Interviewer: The target is the PRC barrel domain of ribosome maturation factor RimM from Corynebacterium efficiens: EEGFYDHELEGLRIIHDGADIGVVTGVMHGPAGEILEVELTSGKEVLIPFVHAIVPEVDLEAGTATITPPDGL

The starting nanobody, numbered sequentially, is: QVQLQESGGGLVQPGGSLRLSCAASGFATDNDYFSWVRQAPGEGREWVSSIRYADGATYYADSVKGRFTIARDNVKNTLYLLMDSLKSDDTAVYYCAKFHHVFEFAWFRVYWGQGTQVTVSS

The two are predicted to dock like this:
């Protein structure tokens, strides 16, 4: 979040339910604040809001960012 | 398959104005945004402005606030970016983009146009 430089986030693998689903290719400031640019393993590009509710864990040593989509939305 | 086509780029002097257009087609939902994103040589992509599909709410990056105006013509399905008081720092390829909200993950799938060059130079 606030304590990360863009280059620290670029290249992180996105983990969902223990599976690697894509890679951070960049960081953008969008209509809702900082947003991770992510290329999914399918080849599709997605924008993931960089907030604790959606990205609760970043592990720079492991090179991963874990997503947990909010329930009830 | 391309559903977004930009036009209106060109060479303009500092202080000048330009209007970009983007012909957009395809499905949109309430939480989708139509956006302009720019990329200068050797730089990452920089979000410029968005307009929310459902209600027309507009959003601007601080670097362009007060100088640029985003608008959408619902009849023609056309997105515009009206750029005033242009500066050399505005030189970039400008992309029209659709940020399609994916409710299951609370993220956006992005569709890109081909880009149009804007050059601000004396």
């Amino acid at each position: 979040e606030e304590g990360f430089y863009d280059h620290e986030l670029e290249g992180l693998r996105i983990i969902h339910d223990g599976a690697d689903i894509g890679v951070v290719t960049g960081v953008m400031h969008g209509p809702a604040g900082e947003i991770l640019e992510v290329e999914l393993t399918s080849g599709k590009e997605v924008l993931i809001p960089f907030v604790h509710a959606i990205v609760p864990e970043v592990d720079l040593e492991a090179g991963t960012a874990t997503i947990t989509p909010p329930d009830g939305l | 398959q391309v559903q977004l086509q930009e036009s209106g780029g060109g060479l303009v002097q500092p202080g000048g104005s330009l209007r970009l257009s983007c012909a957009a087609s395809g499905f949109a939902t309430d939480n989708d945004y139509f956006s302009w994103v720019r990329q200068a040589p050797g730089e990452g992509r920089e979000w410029v402005s968005s307009i929310r599909y459902a209600d027309g709410a507009t959003y601007y990056a601080d670097s362009v606030k007060g100088r640029f105006t985003i608008a959408r013509d619902n009849v023609k399905n056309t997105l515009y970016l009206l750029m005033d008081s242009l500066k050399s720092d505005d030189t970039a390829v400008y992309y029209c983009a659709k940020f399609h909200h994916v409710f299951e993950f609370a993220w956006f799938r992005v569709y890109w146009g081909q880009g149009t060059q804007v050059t601000v130079s004396s």

Designer: All structures and outcomes here are computed predictions, not measurements, and real binding may differ.

Interviewer: How does a nanobody with Y33W, E104M and F105M compare with the start?

Designer: Its predicted affinity matches closely, so the start remains the parent. In CDR3, residue 105 trades the target's H16 and P69 for P70, while 104 stays marginal and 33 has no steady contact. The binder's R45 salt bridge and some W107 packing disappear without evident net cost.

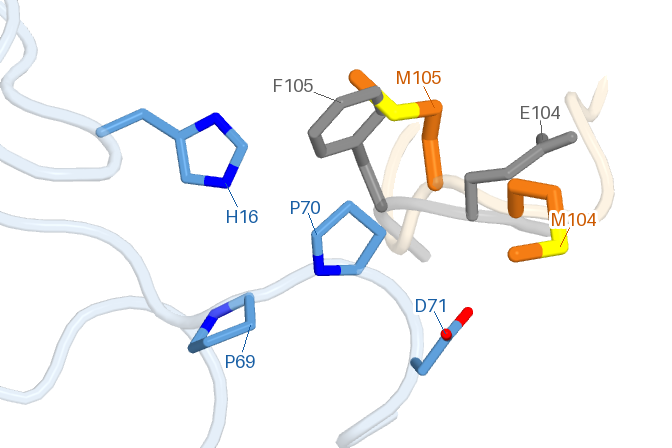
F105M and E104M near target H16, P69 and P70, with old side chains gray, new ones orange and target residues blue. In every panel, a dashed line is a polar contact in that particular model; the text goes by what most predictions agree on, which may be fewer bonds.

Interviewer: Claim: Y33F, S50G, F105L and F108M make a better binder. Agree or disagree?

Designer: Disagree; it is predicted to bind worse. The parent's F105 rests against target H16 and P69, and its F108 forms a backbone hydrogen bond with target L47. The candidate has no reliable pose, leaving the cause open.

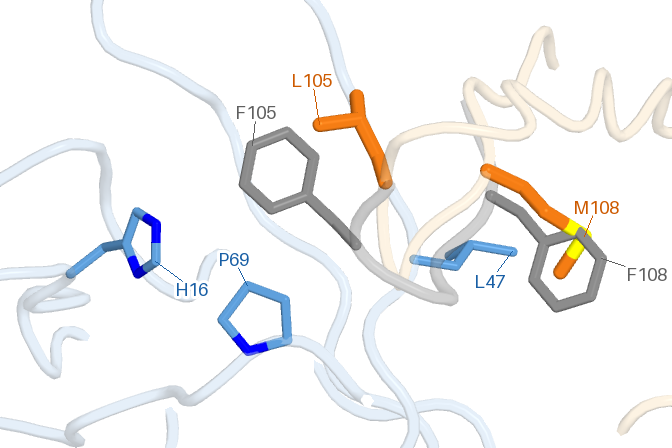
F108M and F105L near target H16, L47 and P69.

Interviewer: Quick check on F99L, F105N and R109Y: gain, loss or wash?

Designer: A predicted wash, so the parent stays. L99 still covers target L47, and Y109 reaches target V46 as well as K44. That may offset lost packing at binder positions 105 and 107 and the loss of the binder's R45 salt bridge.

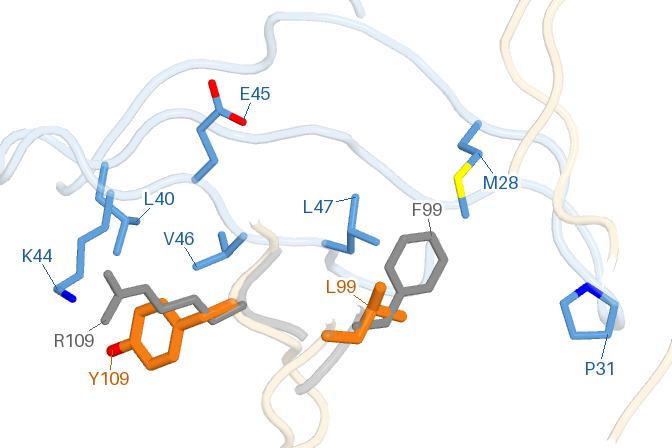
R109Y and F99L near target K44, V46 and L47.

Interviewer: Suppose T29S, F99W, F108T and V110A were present. Would binding be poorer?

Designer: Yes, far poorer in the prediction, with no dependable pose. The parent's F99, F108 and V110 all meet target L47, so enlarging one side chain while shrinking the others may spoil that fit.

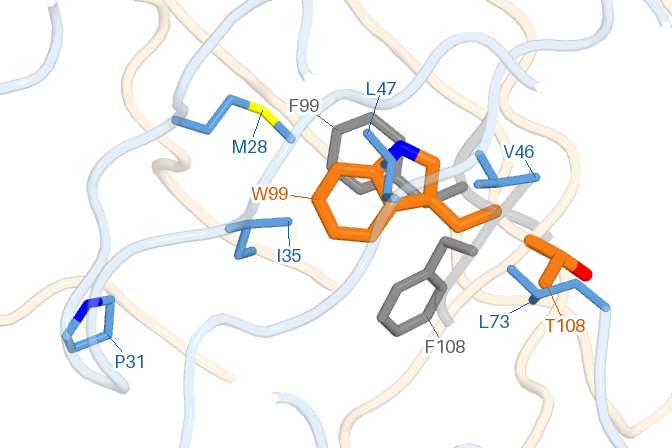
F99W and F108T near target M28, V46 and L47.

Interviewer: After Y59R, F99Y and W107M, does binding go down?

Designer: Yes, predicted binding drops sharply, and the placement is uncertain. The parent's W107 nestles among target I21, L40, V46, I48 and I67. Methionine may fill that hydrophobic patch poorly, though its effect isn't isolated.

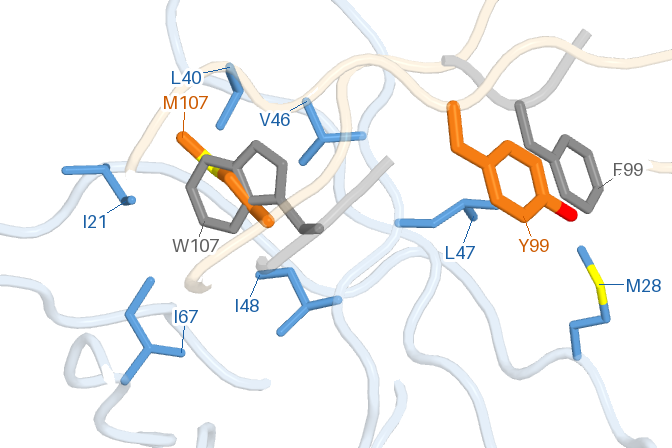
W107M and F99Y near target I21, L47, I48 and I67.

Interviewer: Is binding gained or reduced with F105V, W107M and V110M?

Designer: Greatly reduced, as modelled. No clear pose emerges, but the binder again loses its broad W107 ring, along with the V110 side chain against target L47. Either could matter.

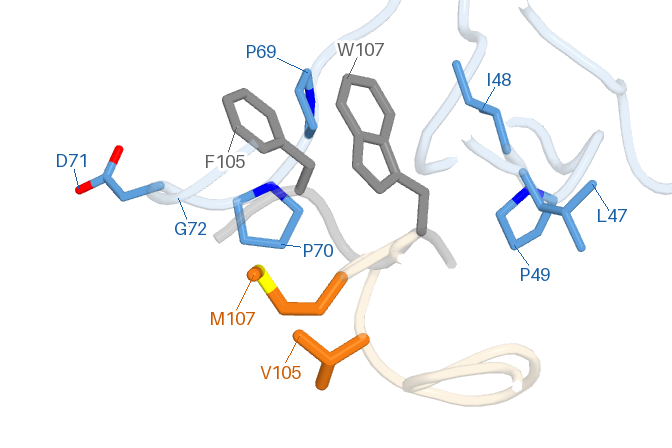
W107M and F105V near target I48, P69 and P70.

Interviewer: How does the Y33M, F105V and R109Y candidate compare with the parent?

Designer: It is predicted to outperform it, and becomes the parent. Y109 removes a positive charge beside target K44 and adds packing on target V46. V105 only grazes target P70, M33 has no steady contact, and the binder's R45 salt bridge goes. Relieved repulsion plausibly helps, although R109Y in different company gives only a tie.

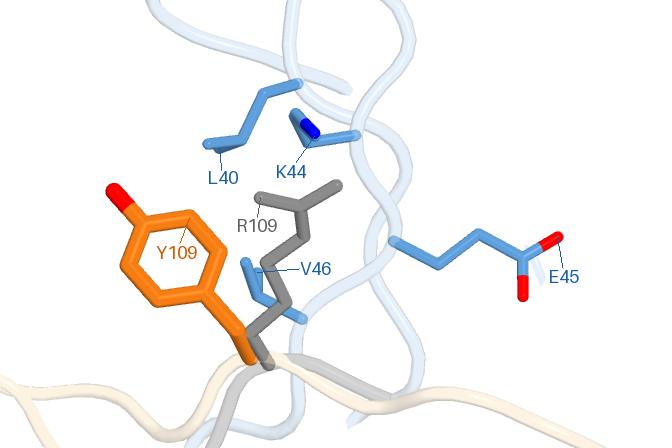
R109Y near target K44, E45 and V46.

Interviewer: Claim: D32S, F103P and E104R improve on this parent. Agree or disagree?

Designer: Disagree; expected binding is about equal, and they aren't kept. Binder residues 103 and 104 give up their packing on target L73, suggesting it contributes little. Position 32 has no steady contact either way.

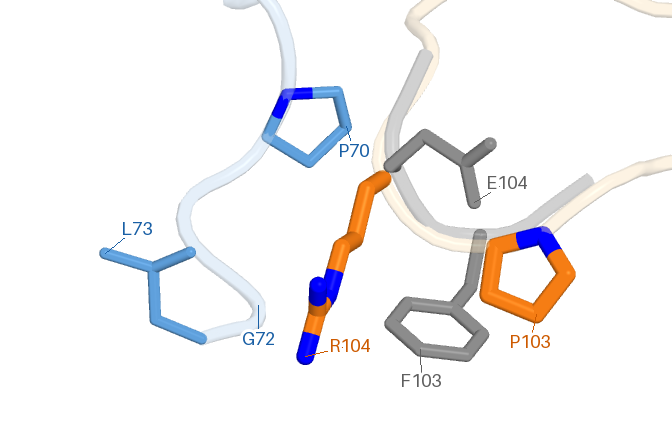
E104R and F103P near target P70, G72 and L73.

Interviewer: F99R, E104D, F108I and Y109F: gain, loss or wash?

Designer: A large predicted loss, without a trustworthy pose. The parent's F99 lies against target M28 and L47, a greasy surface that probably suits charged arginine badly, though the other substitutions may contribute.

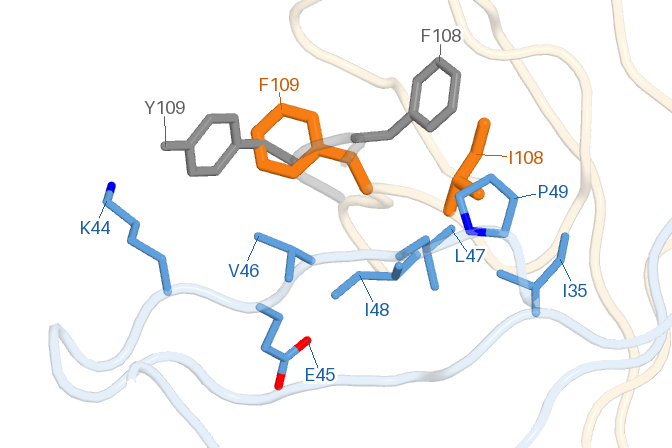
F108I and Y109F, overlaid on the parent's pose, near target K44, V46 and L47.

Interviewer: Suppose it carried E104M, W107R and F108Y. Would it bind more poorly?

Designer: Yes, much more poorly, by prediction. Its new contacts are uncertain, but arginine would bring a charge to where W107 meets the target's nonpolar I21, V46, I48 and I67.

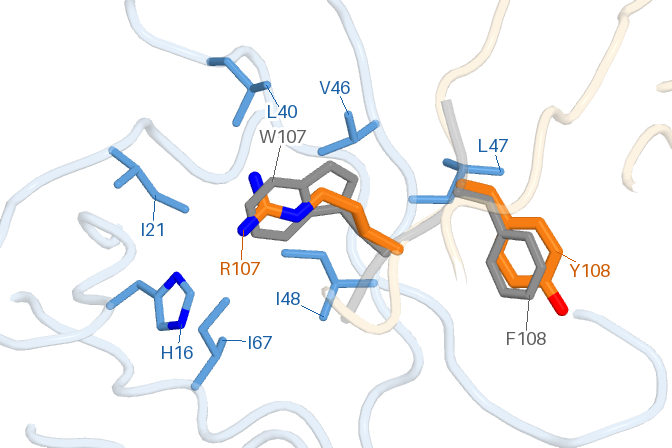
W107R and F108Y near target I21, V46, I48 and I67.

Interviewer: With V105I, W107L and F108V, does binding fall?

Designer: Yes, computed binding falls. L107 keeps target V46 and I48 but no longer reaches I21 or I67. V108 retains the backbone bond to target L47 and adds packing there, while I105 picks up target L73. Those additions apparently cannot make up for tryptophan's reach.

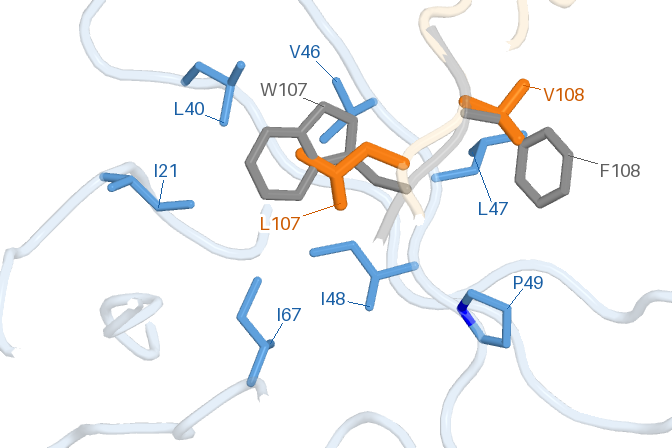
W107L and F108V near target I21, L47, I48 and I67.

Interviewer: Is binding gained or reduced with F99Y, E104L, F108Y and Y109H?

Designer: Heavily reduced in the model, with the pose unresolved. Tyrosine at 99 may put a hydroxyl against the target's hydrophobic M28 and L47, and histidine may cover target V46 less well than Y109 does.

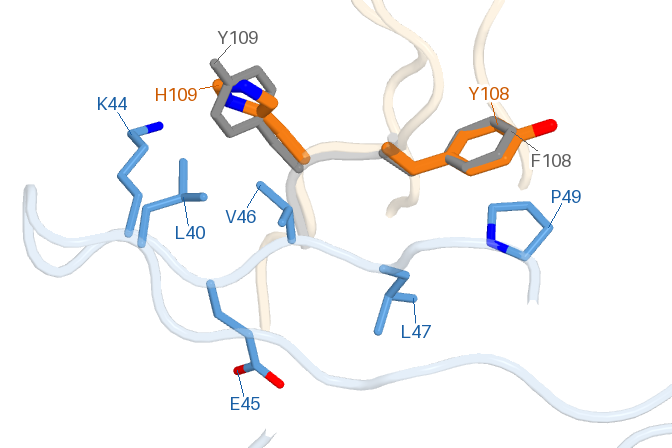
F108Y and Y109H near target K44, V46 and L47.

Interviewer: How does the E104R, F108P and V110Y candidate compare?

Designer: It falls far short of the parent's predicted affinity and can't be placed reliably. The parent's F108 and V110 pair through their backbones with target L47 and E45. Proline lacks an amide hydrogen and could break that pairing, while tyrosine could crowd it.

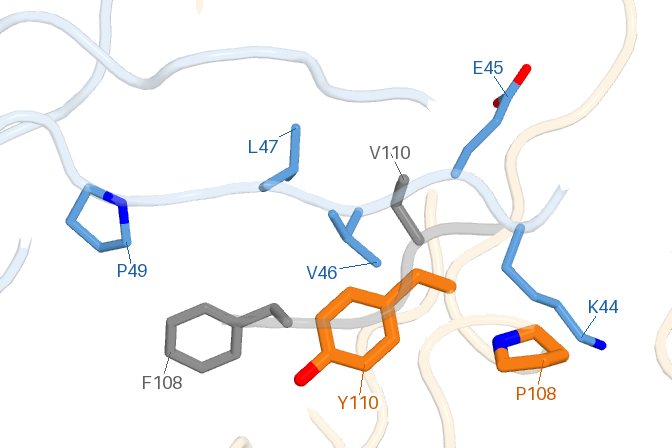
V110Y and F108P, overlaid on the parent's pose, near target E45, V46 and L47.

Interviewer: Claim: F99L, W107I and V110K strengthen binding. Agree or disagree?

Designer: Disagree; modelled binding is far worse, with no settled pose. F99L appears in an earlier tie, so suspicion falls on shrinking W107 and on putting lysine where V110 fits against target E45, V46 and L47.

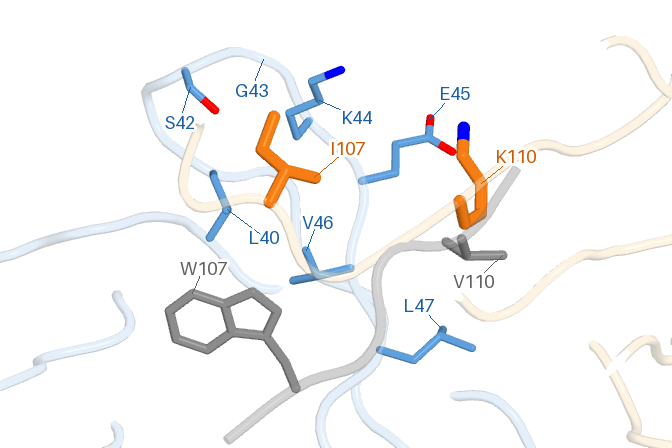
W107I and V110K, overlaid on the parent's pose, near target L40, E45 and V46.

Interviewer: V105D, F108N and Y109L: gain, loss or wash?

Designer: A steep predicted loss. The binder gives up aromatic residues along the target strand from K44 to L47, which might unsettle CDR3, but there is no firm pose to confirm that.

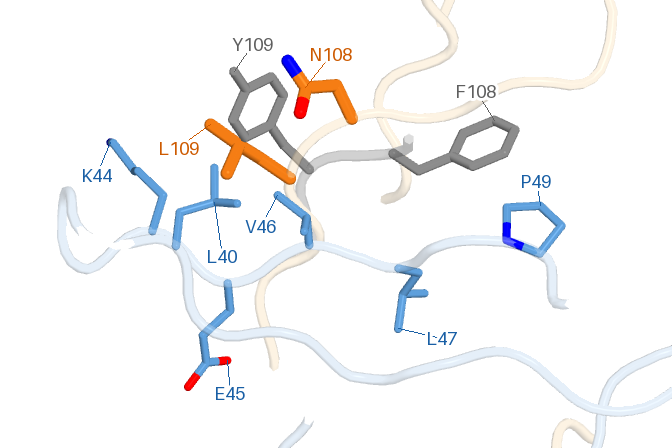
F108N and Y109L, overlaid on the parent's pose, near target K44, V46 and L47.

Interviewer: Suppose M33Y, F103P, V105F and A106G were present. Would it be a poorer binder?

Designer: No, a better one by prediction, and it becomes the parent. The restored F105 lies against target P69, while the restored Y33 has no steady contact. P103 lets go of target L73, and G106, like alanine, only brushes target P49, I54 and P70. The added packing may help, or proline and glycine may reshape the loop favorably.

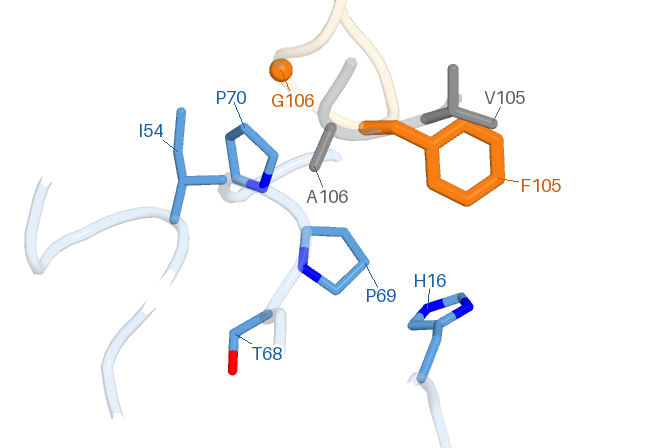
A106G and V105F near target I54, P69 and P70.

Interviewer: After T58I, F105Y and Y109E, does binding go down?

Designer: No, predicted binding goes up, and all three are kept. E109 exchanges packing on target K44 and V46 for a salt bridge with K44. Residue 105 shifts from target P69 to H16, and 58 still makes no steady contact. The charge pairing is a likely contributor, though it isn't tested alone.

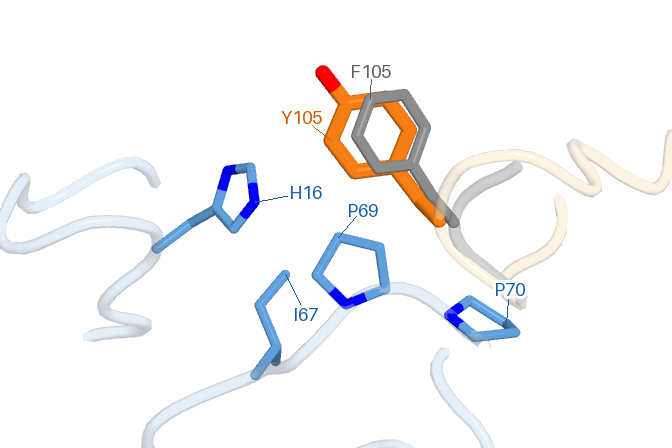
F105Y near target H16, P69 and P70.

Interviewer: Is binding gained or reduced with F99Y, Y105R, G106R and W107Y?

Designer: Greatly reduced, as computed, with no convincing pose. Tyrosine may not span the hydrophobic patch under W107, and the adjacent arginines add charge where the parent has a ring against target H16 and a tiny glycine.

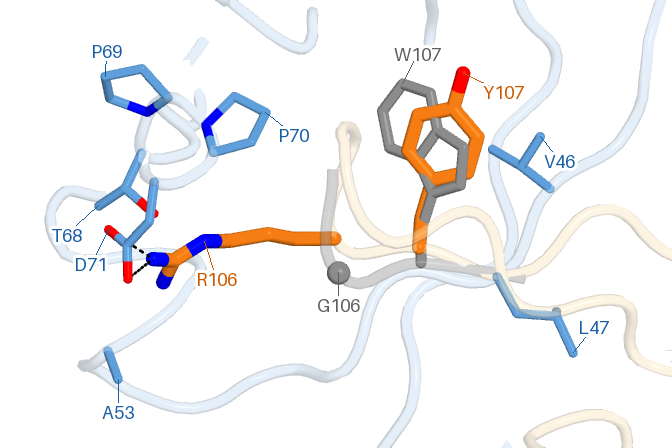
W107Y and G106R near target V46, P69 and P70.

Interviewer: Which candidate is best overall?

Designer: The one differing from the start by T58I, F103P, F105Y, A106G and R109E. It is predicted to bind far better than the start, with moderate confidence in its interface: QVQLQESGGGLVQPGGSLRLSCAASGFATDNDYFSWVRQAPGEGREWVSSIRYADGAIYYADSVKGRFTIARDNVKNTLYLLMDSLKSDDTAVYYCAKFHHVPEYGWFEVYWGQGTQVTVSS

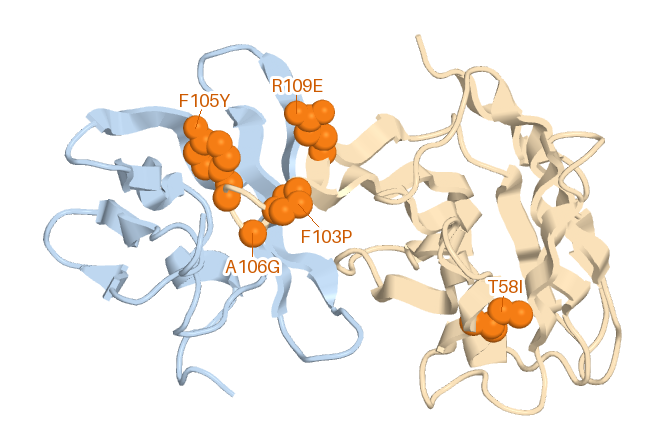
The final complex, with the target pale blue, the binder pale orange and side chains that differ from the start as orange spheres.

Interviewer: What does this target want from a binder?

Designer: The predictions favor a CDR3 whose backbone at 108 and 110 pairs with target L47 and E45, with tryptophan at 107 spanning target I21, L40, V46, I48 and I67. They also favor a nonpolar residue at 99 over target M28 and L47, and compact valine at 110. Beside target K44, the best candidate has an opposite charge at 109; it also has tyrosine at 105 against target H16 and glycine at 106. The framework contributes too: V37 meets target M28, R45 forms a salt bridge with target E37, W47 covers target G30 and P31, and W112 hydrogen-bonds to target E45.

Binder positions 33 and 103 to 105 tolerate variety. The predictions argue against charged or larger residues at 99, and against replacing W107, F108 or V110, although contacts don't explain the preference for phenylalanine at 108. Because the substitutions come in groups, each of these preferences remains an inference.